User: The target is a dehydrogenase, or possibly one domain of it.

Target sequence: MNRTARAFWLDSPGRGVIRDIALPAPGADEVLVRSLYSGVSRGTETLVFRGGVPENQHTAMRAPFQEGDFPAPVKYGYLNVGVVEEGPETLVGRTVFCLYPHQTRYVVPANAVTPYRTGCPPGGPSSPAPWRPPSTRSGTRHPW

Starting minibinder sequence: QILELKEKAKSGGTIWIKMESEKYRLAVAKSPGDVNEEDFVELSPEVAKNLEDAFNFVFKNLF

Folding the sequences together gives this model.
């Protein structure tokens, strides 16, 4: 019922805005996640923010839950940690990592989240390893 | 403390933004597993009055 969120969109190169959105109720195999914190990766996201993703990398650099297209408008990002508010009972209340953009709440397939180990606080030793985009520099790994 | 965050981000760390609406706080950690609640540094109201300001501050000033 009160499923709303705020999402960070790059409206044009160099200009980020928050958009208010309504979320659907999660389906049978989906979760609603409330974001605790969201990560901004220096190399990749600076390139995106400045509108500098080369055309030949638009597909390769597309984030798994990206909306919009490079250079803009685009909702980009892939580092989101939150708590499952709705979903399968095995997941509700758990802290999860998701390759989701910068958004305060979101609905994704349940298999798109990686739960932290039971009884571990967020940021503890049992936290999932993050995905990173394919190389955006001549074969060099990108920092997270 | 902001200068420390900037230096850590320059050496490859990720900047983490608390998604809470009352206070806007930043931390630097290489992965989600390294983020600790106590590492977050609060942004002053002059820097960020809302979530939009906090994100734009990160993109414009810390990278």
């Amino acid at each position: 019922m009160n499923r709303t969120a705020r999402a960070f969109w790059l409206d044009s190169p160099g200009r980020g805005v928050i958009r208010d959105i309504a979320l659907p109720a999660p389906g049978a195999d989906e979760v609603l996640v409330r974001s605790l914190y969201s990560g901004v990766s220096r190399g990749t996201e600076t390139l995106v923010f400045r509108g500098g993703v080369p055309e030949n990398q638009h597909t390769a650099m597309r984030a798994p839950f990206q909306e919009g297209d490079f250079p803009a408008p685009v909702k980009y990002g892939y580092l989101n940690v939150g708590v499952v508010e709705e979903g399968p009972e095995t997941l509700v209340g758990r802290t999860v990592f998701c390759l989701y953009p910068h958004q305060t709440r979101y609905v994704v397939p349940a298999n798109a989240v990686t739960p932290y180990r039971t009884g571990c606080p967020p940021g503890g030793p049992s936290s999932p390893a993050p995905w990173r985009p394919p190389s955006t520099r001549s074969g060099t790994r990108h920092p997270w | 403390q902001i200068l420390e965050l900037k230096e850590k981000a320059k050496s490859g760390g990720t900047i983490w933004i608390k998604m809470e609406s009352e206070k806007y706080r930043l931390a630097v950690a290489k992965s989600p597993g390294d983020v600790n609640e106590e590492d977050f540094v609060e942004l002053s109201p002059e820097v960020a009055k809302n979530l939009e300001d906090a994100f734009n501050f990160v993109f414009k000033n810390l990278f």

All structures and effects here come from computational modelling of the interface, not from experiment.

What does the binder edit N36H do?

Expert: The predicted effect is neutral, so the starting design remains the parent, the best design so far. N36 sits in a binder loop and only grazes target G123. Histidine brushes target P122 as well, but neither side chain makes a substantial contact.

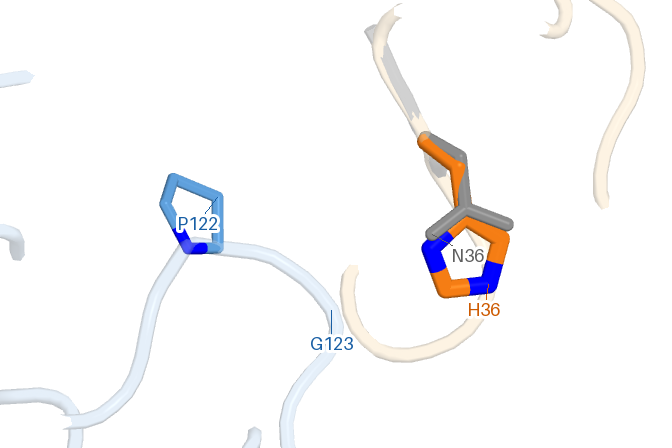
N36H beside target P122 and G123, with the old side chain in gray, the new one in orange and target residues in blue. Here and below, any dashes link polar atoms that lie close in one sampled model; the text follows the consensus of the predictions, so the two can differ.

User: What about E52D, F55I and V58L together, in helix 2?

Expert: This mutant is inferior by the score and is dropped. D52 keeps the hydrogen bond to the backbone of target I18 but loses the packing against target V17. F55 lies against target F8, V40 and H102, whereas I55 reaches only F8. L58 meets target V40 just as valine does. The smaller side chains at 52 and 55 probably cover the surface less well, though no single edit can be blamed.

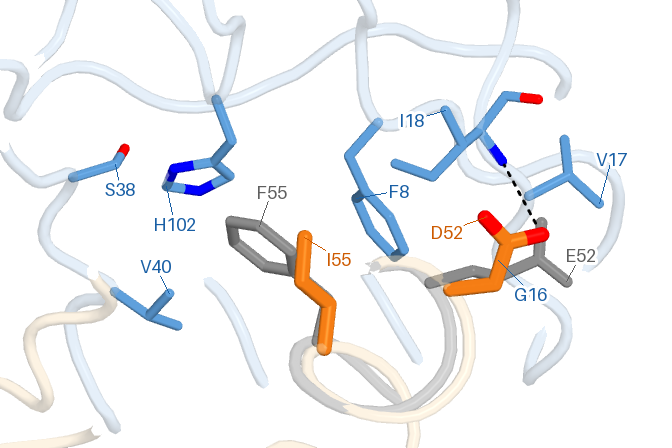
E52D and F55I with target F8, V17, I18, V40 and H102.

User: How does the loop edit G33D fare?

Expert: Predicted affinity is about the same, and the parent stays. G33 skims target G123, G124 and S127. Aspartate settles against G123 and S127, and its backbone forms a hydrogen bond with that of G123, yet these added contacts bring no clear benefit.

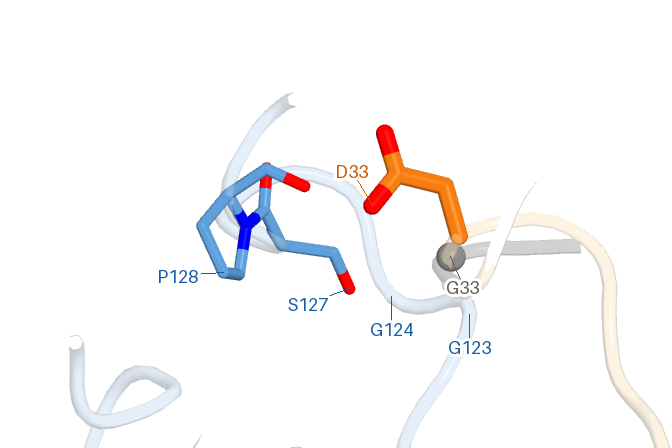
G33D near target G123, G124 and S127.

User: And F63L, at the binder's C-terminus?

Expert: The calculation favors it, and this mutant becomes the parent. Leucine keeps phenylalanine's contacts with target V40 and R42 and adds target T46. Elsewhere, binder L51 gains target R6, while binder F55 and V58 lose their packing against V40. A branched aliphatic side chain may fit this spot more easily than a broad, rigid ring.

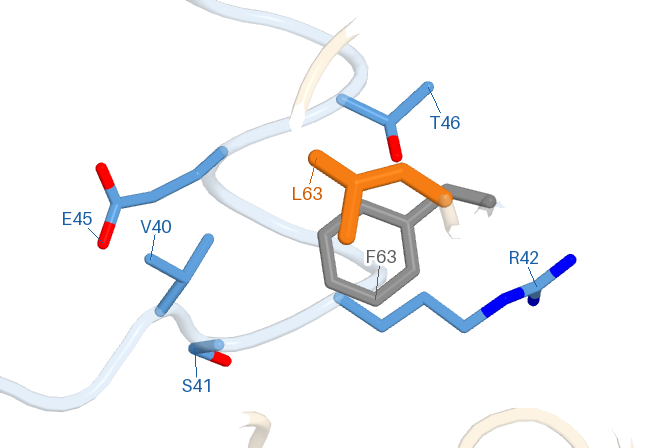
F63L among target V40, R42 and T46.

User: What happens with M19L, in the loop after strand 1?

Expert: It is level with the parent by the score and is not kept. The flexible methionine spreads across target S35 through S38, Q103 and T104. Leucine rests against only S35 and Y37, but the backbone hydrogen bond to target L36 survives. Methionine's wider reach therefore seems dispensable.

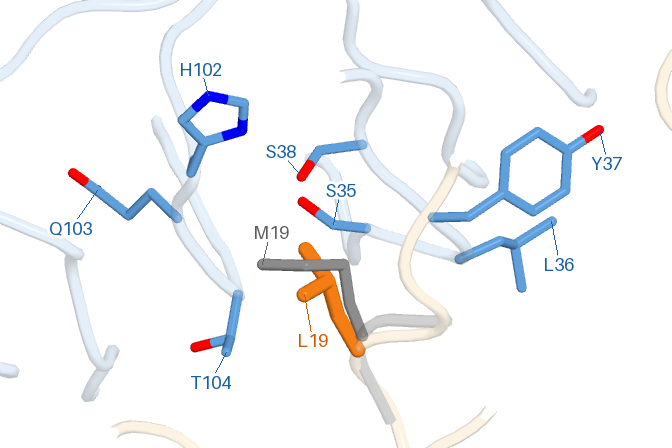
M19L with target S35 through S38, Q103 and T104.

User: What does E52V do?

Expert: Predicted affinity decreases, so E52 stays. Valine still lies against target V17 and I18, but it cannot form glutamate's hydrogen bond to the I18 backbone. The earlier D52 has the opposite shortcoming, keeping the bond and losing V17. Glutamate may suit this site because it supplies both, although contacts also shift elsewhere in this mutant.

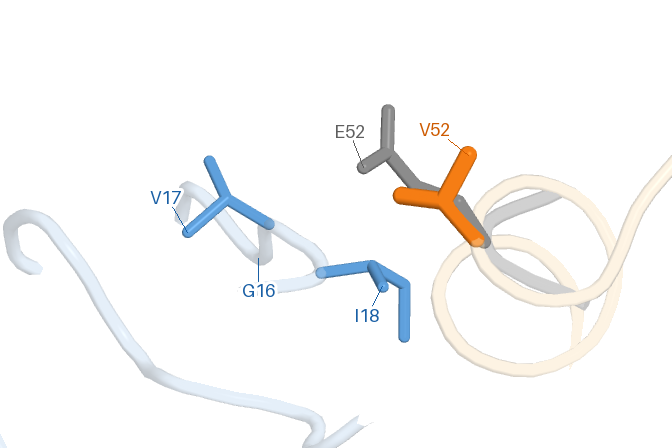
E52V beside target G16, V17 and I18.

User: How about A9S in helix 1, with I15V and I17L in strand 1?

Expert: The calculation has no real preference, and the parent is unchanged. Position 9 barely reaches target R42 as either residue. Binder positions 15 and 17 keep their backbone hydrogen bonds to target V40 and S38, respectively. Such pairing uses main-chain atoms, which may explain why conservative side-chain swaps are tolerated.

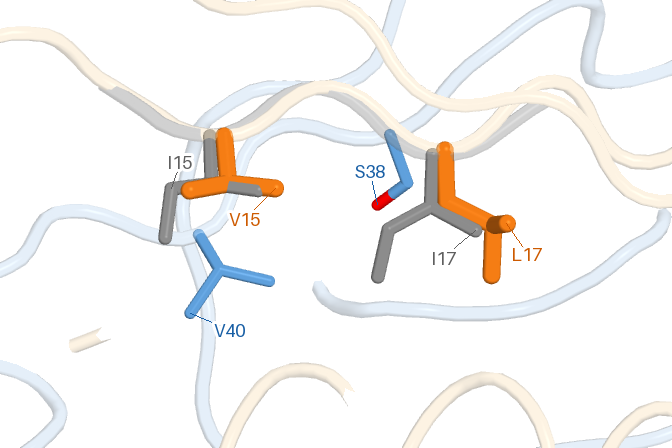
I17L and I15V opposite target S38 and V40.

User: What comes of the loop edits S31T, D34G and F40S?

Expert: Together they leave predicted affinity about where it is, and none is carried forward. In the parent, S31 rests on target P130, D34 grazes target G123, and F40 leans on target Y37. None of the replacements holds a steady contact. Either these interactions matter little, or a new contact between binder K18 and target Y37 partly compensates.

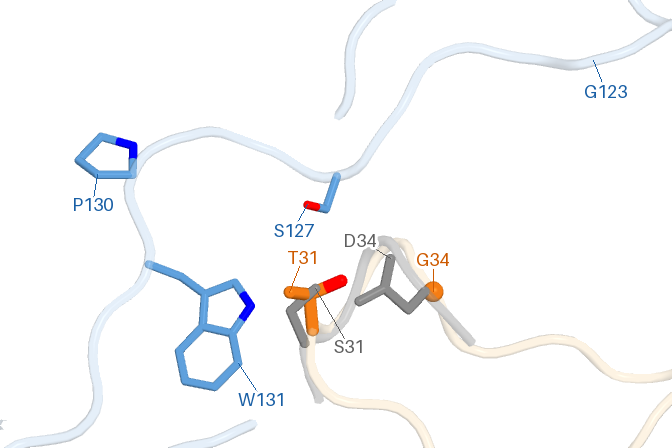
S31T and D34G near target G123, S127 and P130.

User: And T14S, in strand 1?

Expert: This edit is neither favored nor disfavored by the calculation, so T14 remains. Threonine sits against target G39 and V40, while serine, lacking the methyl group, only brushes target V40, S41 and L79. Binder V58 regains its contact with V40, which might offset a small loss.

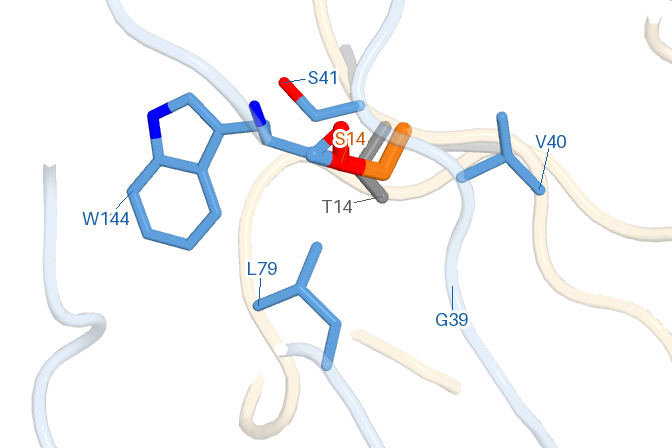
T14S with target G39, V40, S41 and L79.

User: What is the effect of N56V, in helix 2?

Expert: The mutant roughly ties with the parent by the score and is set aside. Asparagine touches target G16 and hydrogen-bonds to its backbone. Valine loses that bond and makes only glancing contact with target F8 and G16. Evidently not every modelled hydrogen bond carries much weight.

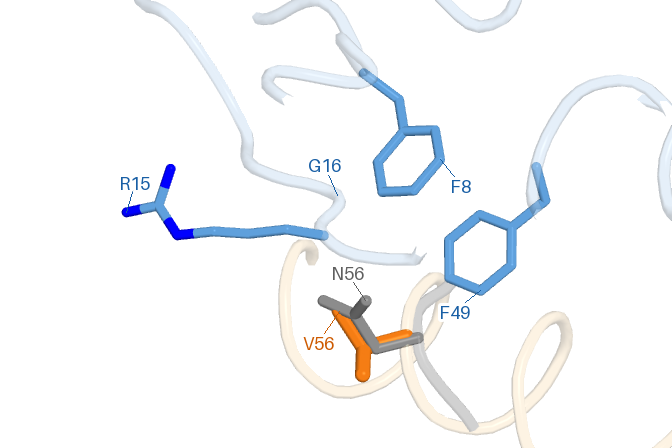
N56V near target F8 and G16.

User: How does E20M compare?

Expert: There is no appreciable change in predicted affinity, and the parent stands. E20, in the loop after strand 1, forms a salt bridge with target R34. Methionine gives that up and lies against target T104 instead, so one kind of contact may be substituting for another.

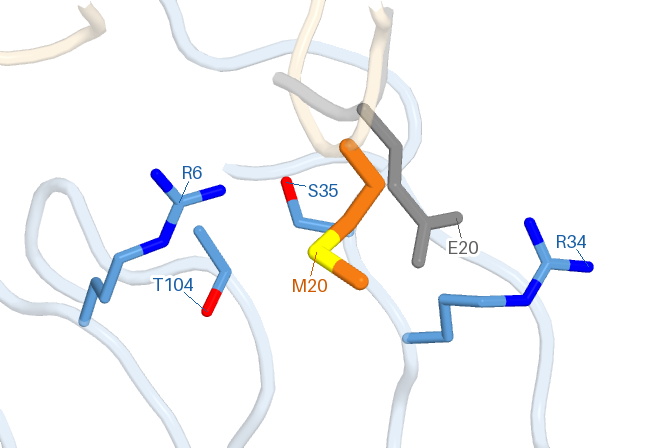
E20M with target R34 and T104.

User: What if M19L is combined with V47I and F59Y?

Expert: The net predicted effect is neutral, so these edits are not adopted. L19 again covers less than methionine while keeping its backbone bond to target L36. Binder loop position 47 makes no lasting target contact either way. In helix 2, Y59 retains phenylalanine's packing against target F8, V40, E45 and F49 and adds hydrogen bonds to target E45 and H102. Those bonds may only repay the cost of taking a hydroxyl out of water.

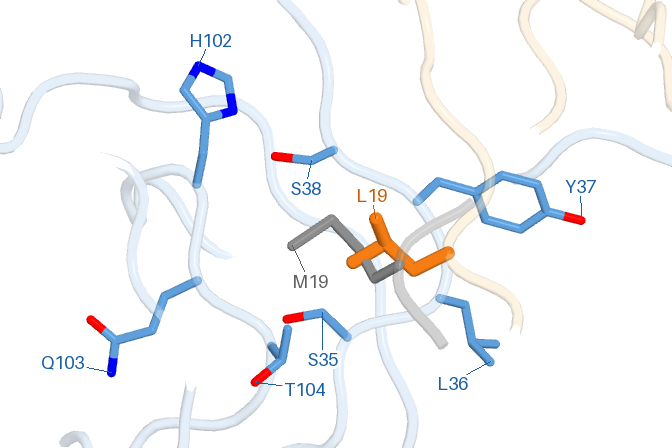
M19L in the combined mutant, with target S35, L36 and T104.

User: What about L51V, in helix 2?

Expert: The calculation disfavors it, and L51 is retained. Leucine spans target R6 and I18, whereas valine reaches only I18. The shorter side chain probably leaves this patch less well filled, and valine's weaker preference for helices could also contribute.

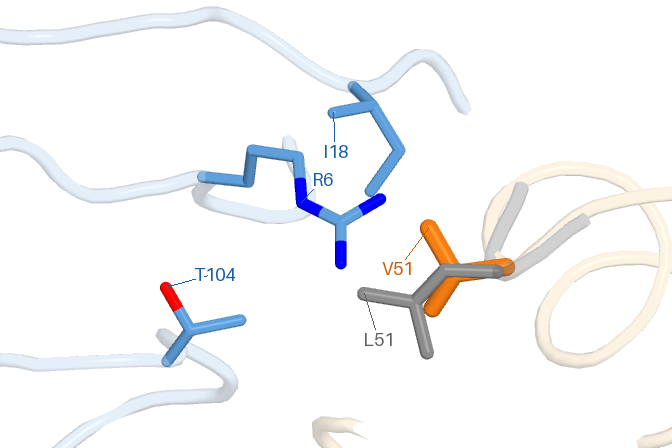
L51V beside target R6 and I18.

User: And K60Y, farther along that helix?

Expert: Predicted affinity holds about steady, so the parent keeps K60. Both lysine and tyrosine lie against target F49. Tyrosine adds a hydrogen bond to the backbone of target G14, with no evident advantage.

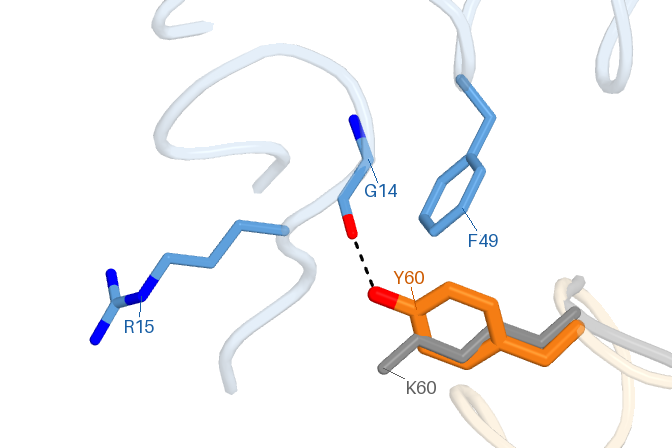
K60Y with target G14 and F49.

User: What do K10D, W16F and M19L do together?

Expert: This mutant is superior by the score, and all three edits join F63L in the parent. In helix 1, K10 hardly touches target R42, which shares its positive charge, while D10 forms a salt bridge with it. The backbone of binder A9 also gains a hydrogen bond to R42, although the positive binder K6 now lies close by.

In strand 1, F16 keeps target Y37 and G39 but gives up tryptophan's contacts with target S38, L79 and V81. L19 touches less than methionine and preserves its backbone bond to target L36. Since M19L alone is neutral, the gain probably involves the other edits. The charge reversal is a plausible cause, but no mutant separates it from W16F.

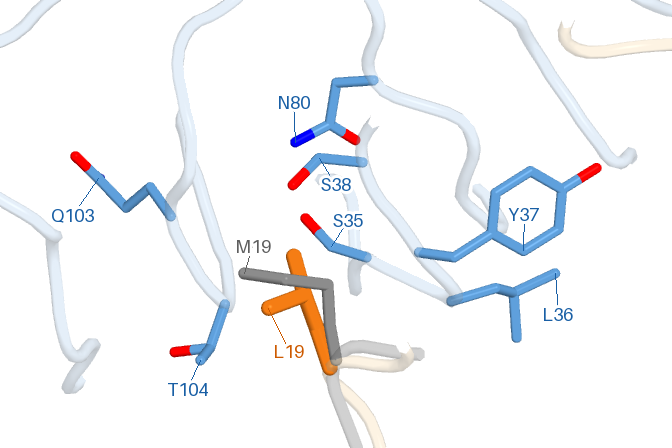
M19L, one of this mutant's three edits, with target S35, L36 and Y37.

User: How does the loop edit D34V turn out?

Expert: Its predicted effect is negative, so D34 stays. Aspartate only grazes target G123, and valine only grazes target P122 and G123, so the contacts do not explain the result. Glycine is tolerated here in an earlier combination, which hints at a problem with valine's shape in this loop more than a need for charge.

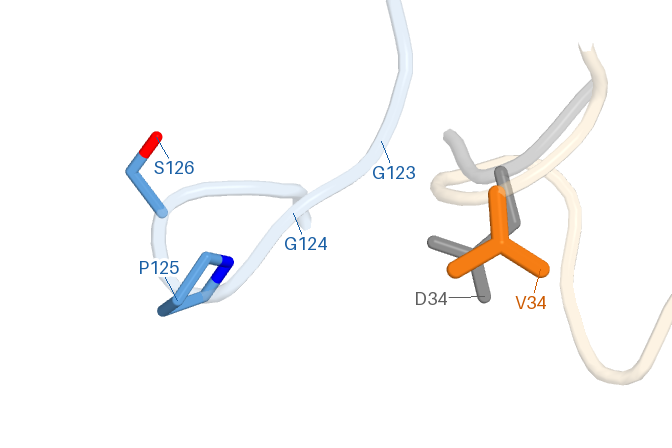
D34V near target G123, G124 and P125.

User: What about G13N, F40Q and L63V, all in loops?

Expert: The combination is disfavored by the calculation and is discarded. Position 13 makes only slight contact with target R42 before and after. Q40 replaces ring packing against target Y37 with a hydrogen bond. V63 keeps R42 but loses leucine's contact with target V40. Reduced hydrophobic packing is a reasonable suspect, particularly at 63, since F40S is tolerated in an earlier mutant, but the edits are not tested separately.

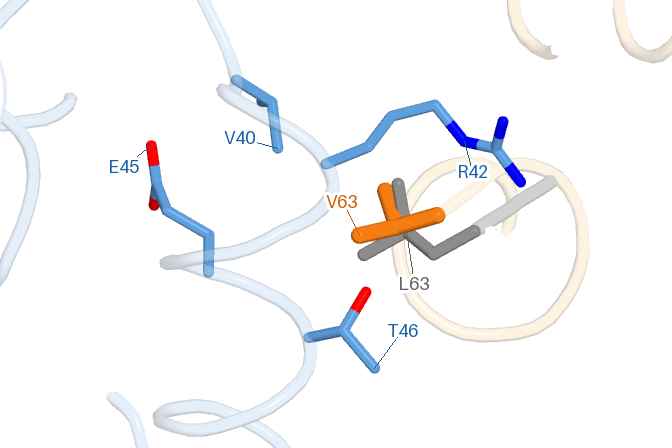
L63V among target V40, R42 and T46.

User: What does E20D do?

Expert: Predicted affinity increases, and the mutant becomes the parent. Aspartate, like glutamate, forms a salt bridge with target R34 and rests against target L36. Next door, binder L19 gains a contact with target S38. The shorter side chain may let the loop sit more snugly, though such similar contacts leave the reason uncertain. The neutral E20M result, in an earlier parent, suggests that merely having the salt bridge is not decisive.

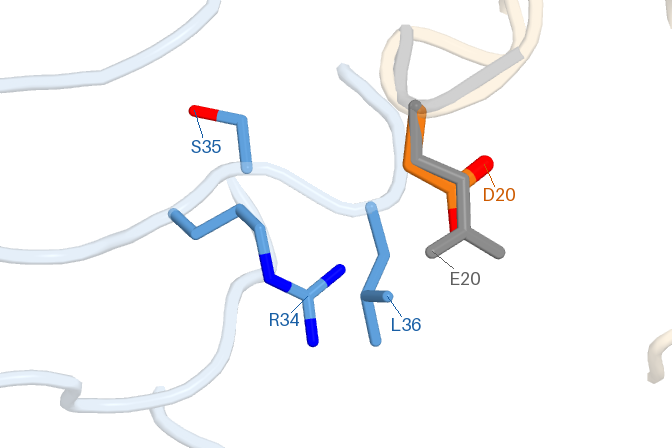
E20D beside target R34, S35 and L36.

User: Which design is best overall?

Expert: It is the one carrying K10D, W16F, M19L, E20D and F63L. It is far superior to the starting design by the score, and its interface is predicted with confidence.

Final sequence: QILELKEKADSGGTIFIKLDSEKYRLAVAKSPGDVNEEDFVELSPEVAKNLEDAFNFVFKNLL

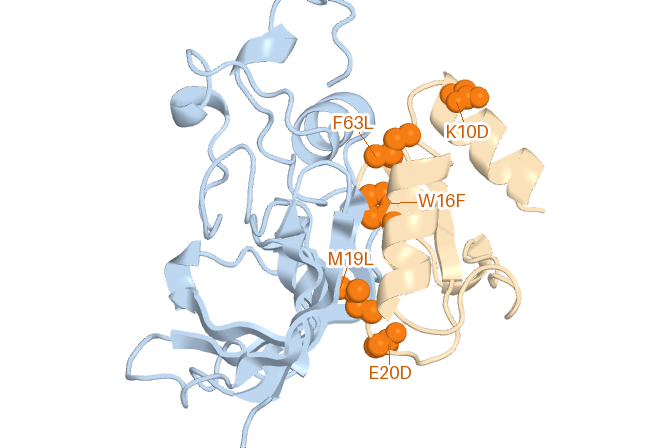
The final complex, with the target in pale blue, the binder in pale orange and side chains that differ from the start as orange spheres.

User: What does this target want from a binder?

Expert: The predictions favor a strand and adjoining loop that pair with the target's backbone, through binder positions 15, 17 and 19 opposite target V40, S38 and L36. Similar hydrophobic side chains appear interchangeable there, and phenylalanine at 16 is enough to cover target Y37 and G39.

Helix 2 supplies broad side-chain packing. The favored design has leucine at 51 against target I18, glutamate at 52 reaching both target V17 and the I18 backbone, and aromatic rings at 55 and 59 around target F8. At 63, leucine is preferred to phenylalanine beside target V40, R42 and T46. Aspartates at binder 10 and 20 face target R42 and R34, although only the one at 20 is tested alone.

The predictions argue against valine at binder 34, 51 or 52 and, less certainly, against shrinking F55 or L63. Extra hydrogen bonds from binder 33, 59 or 60 bring no clear gain. What they favor is intact backbone pairing, hydrophobic side chains long enough to fill their patches, and short acidic side chains facing target R34 and R42.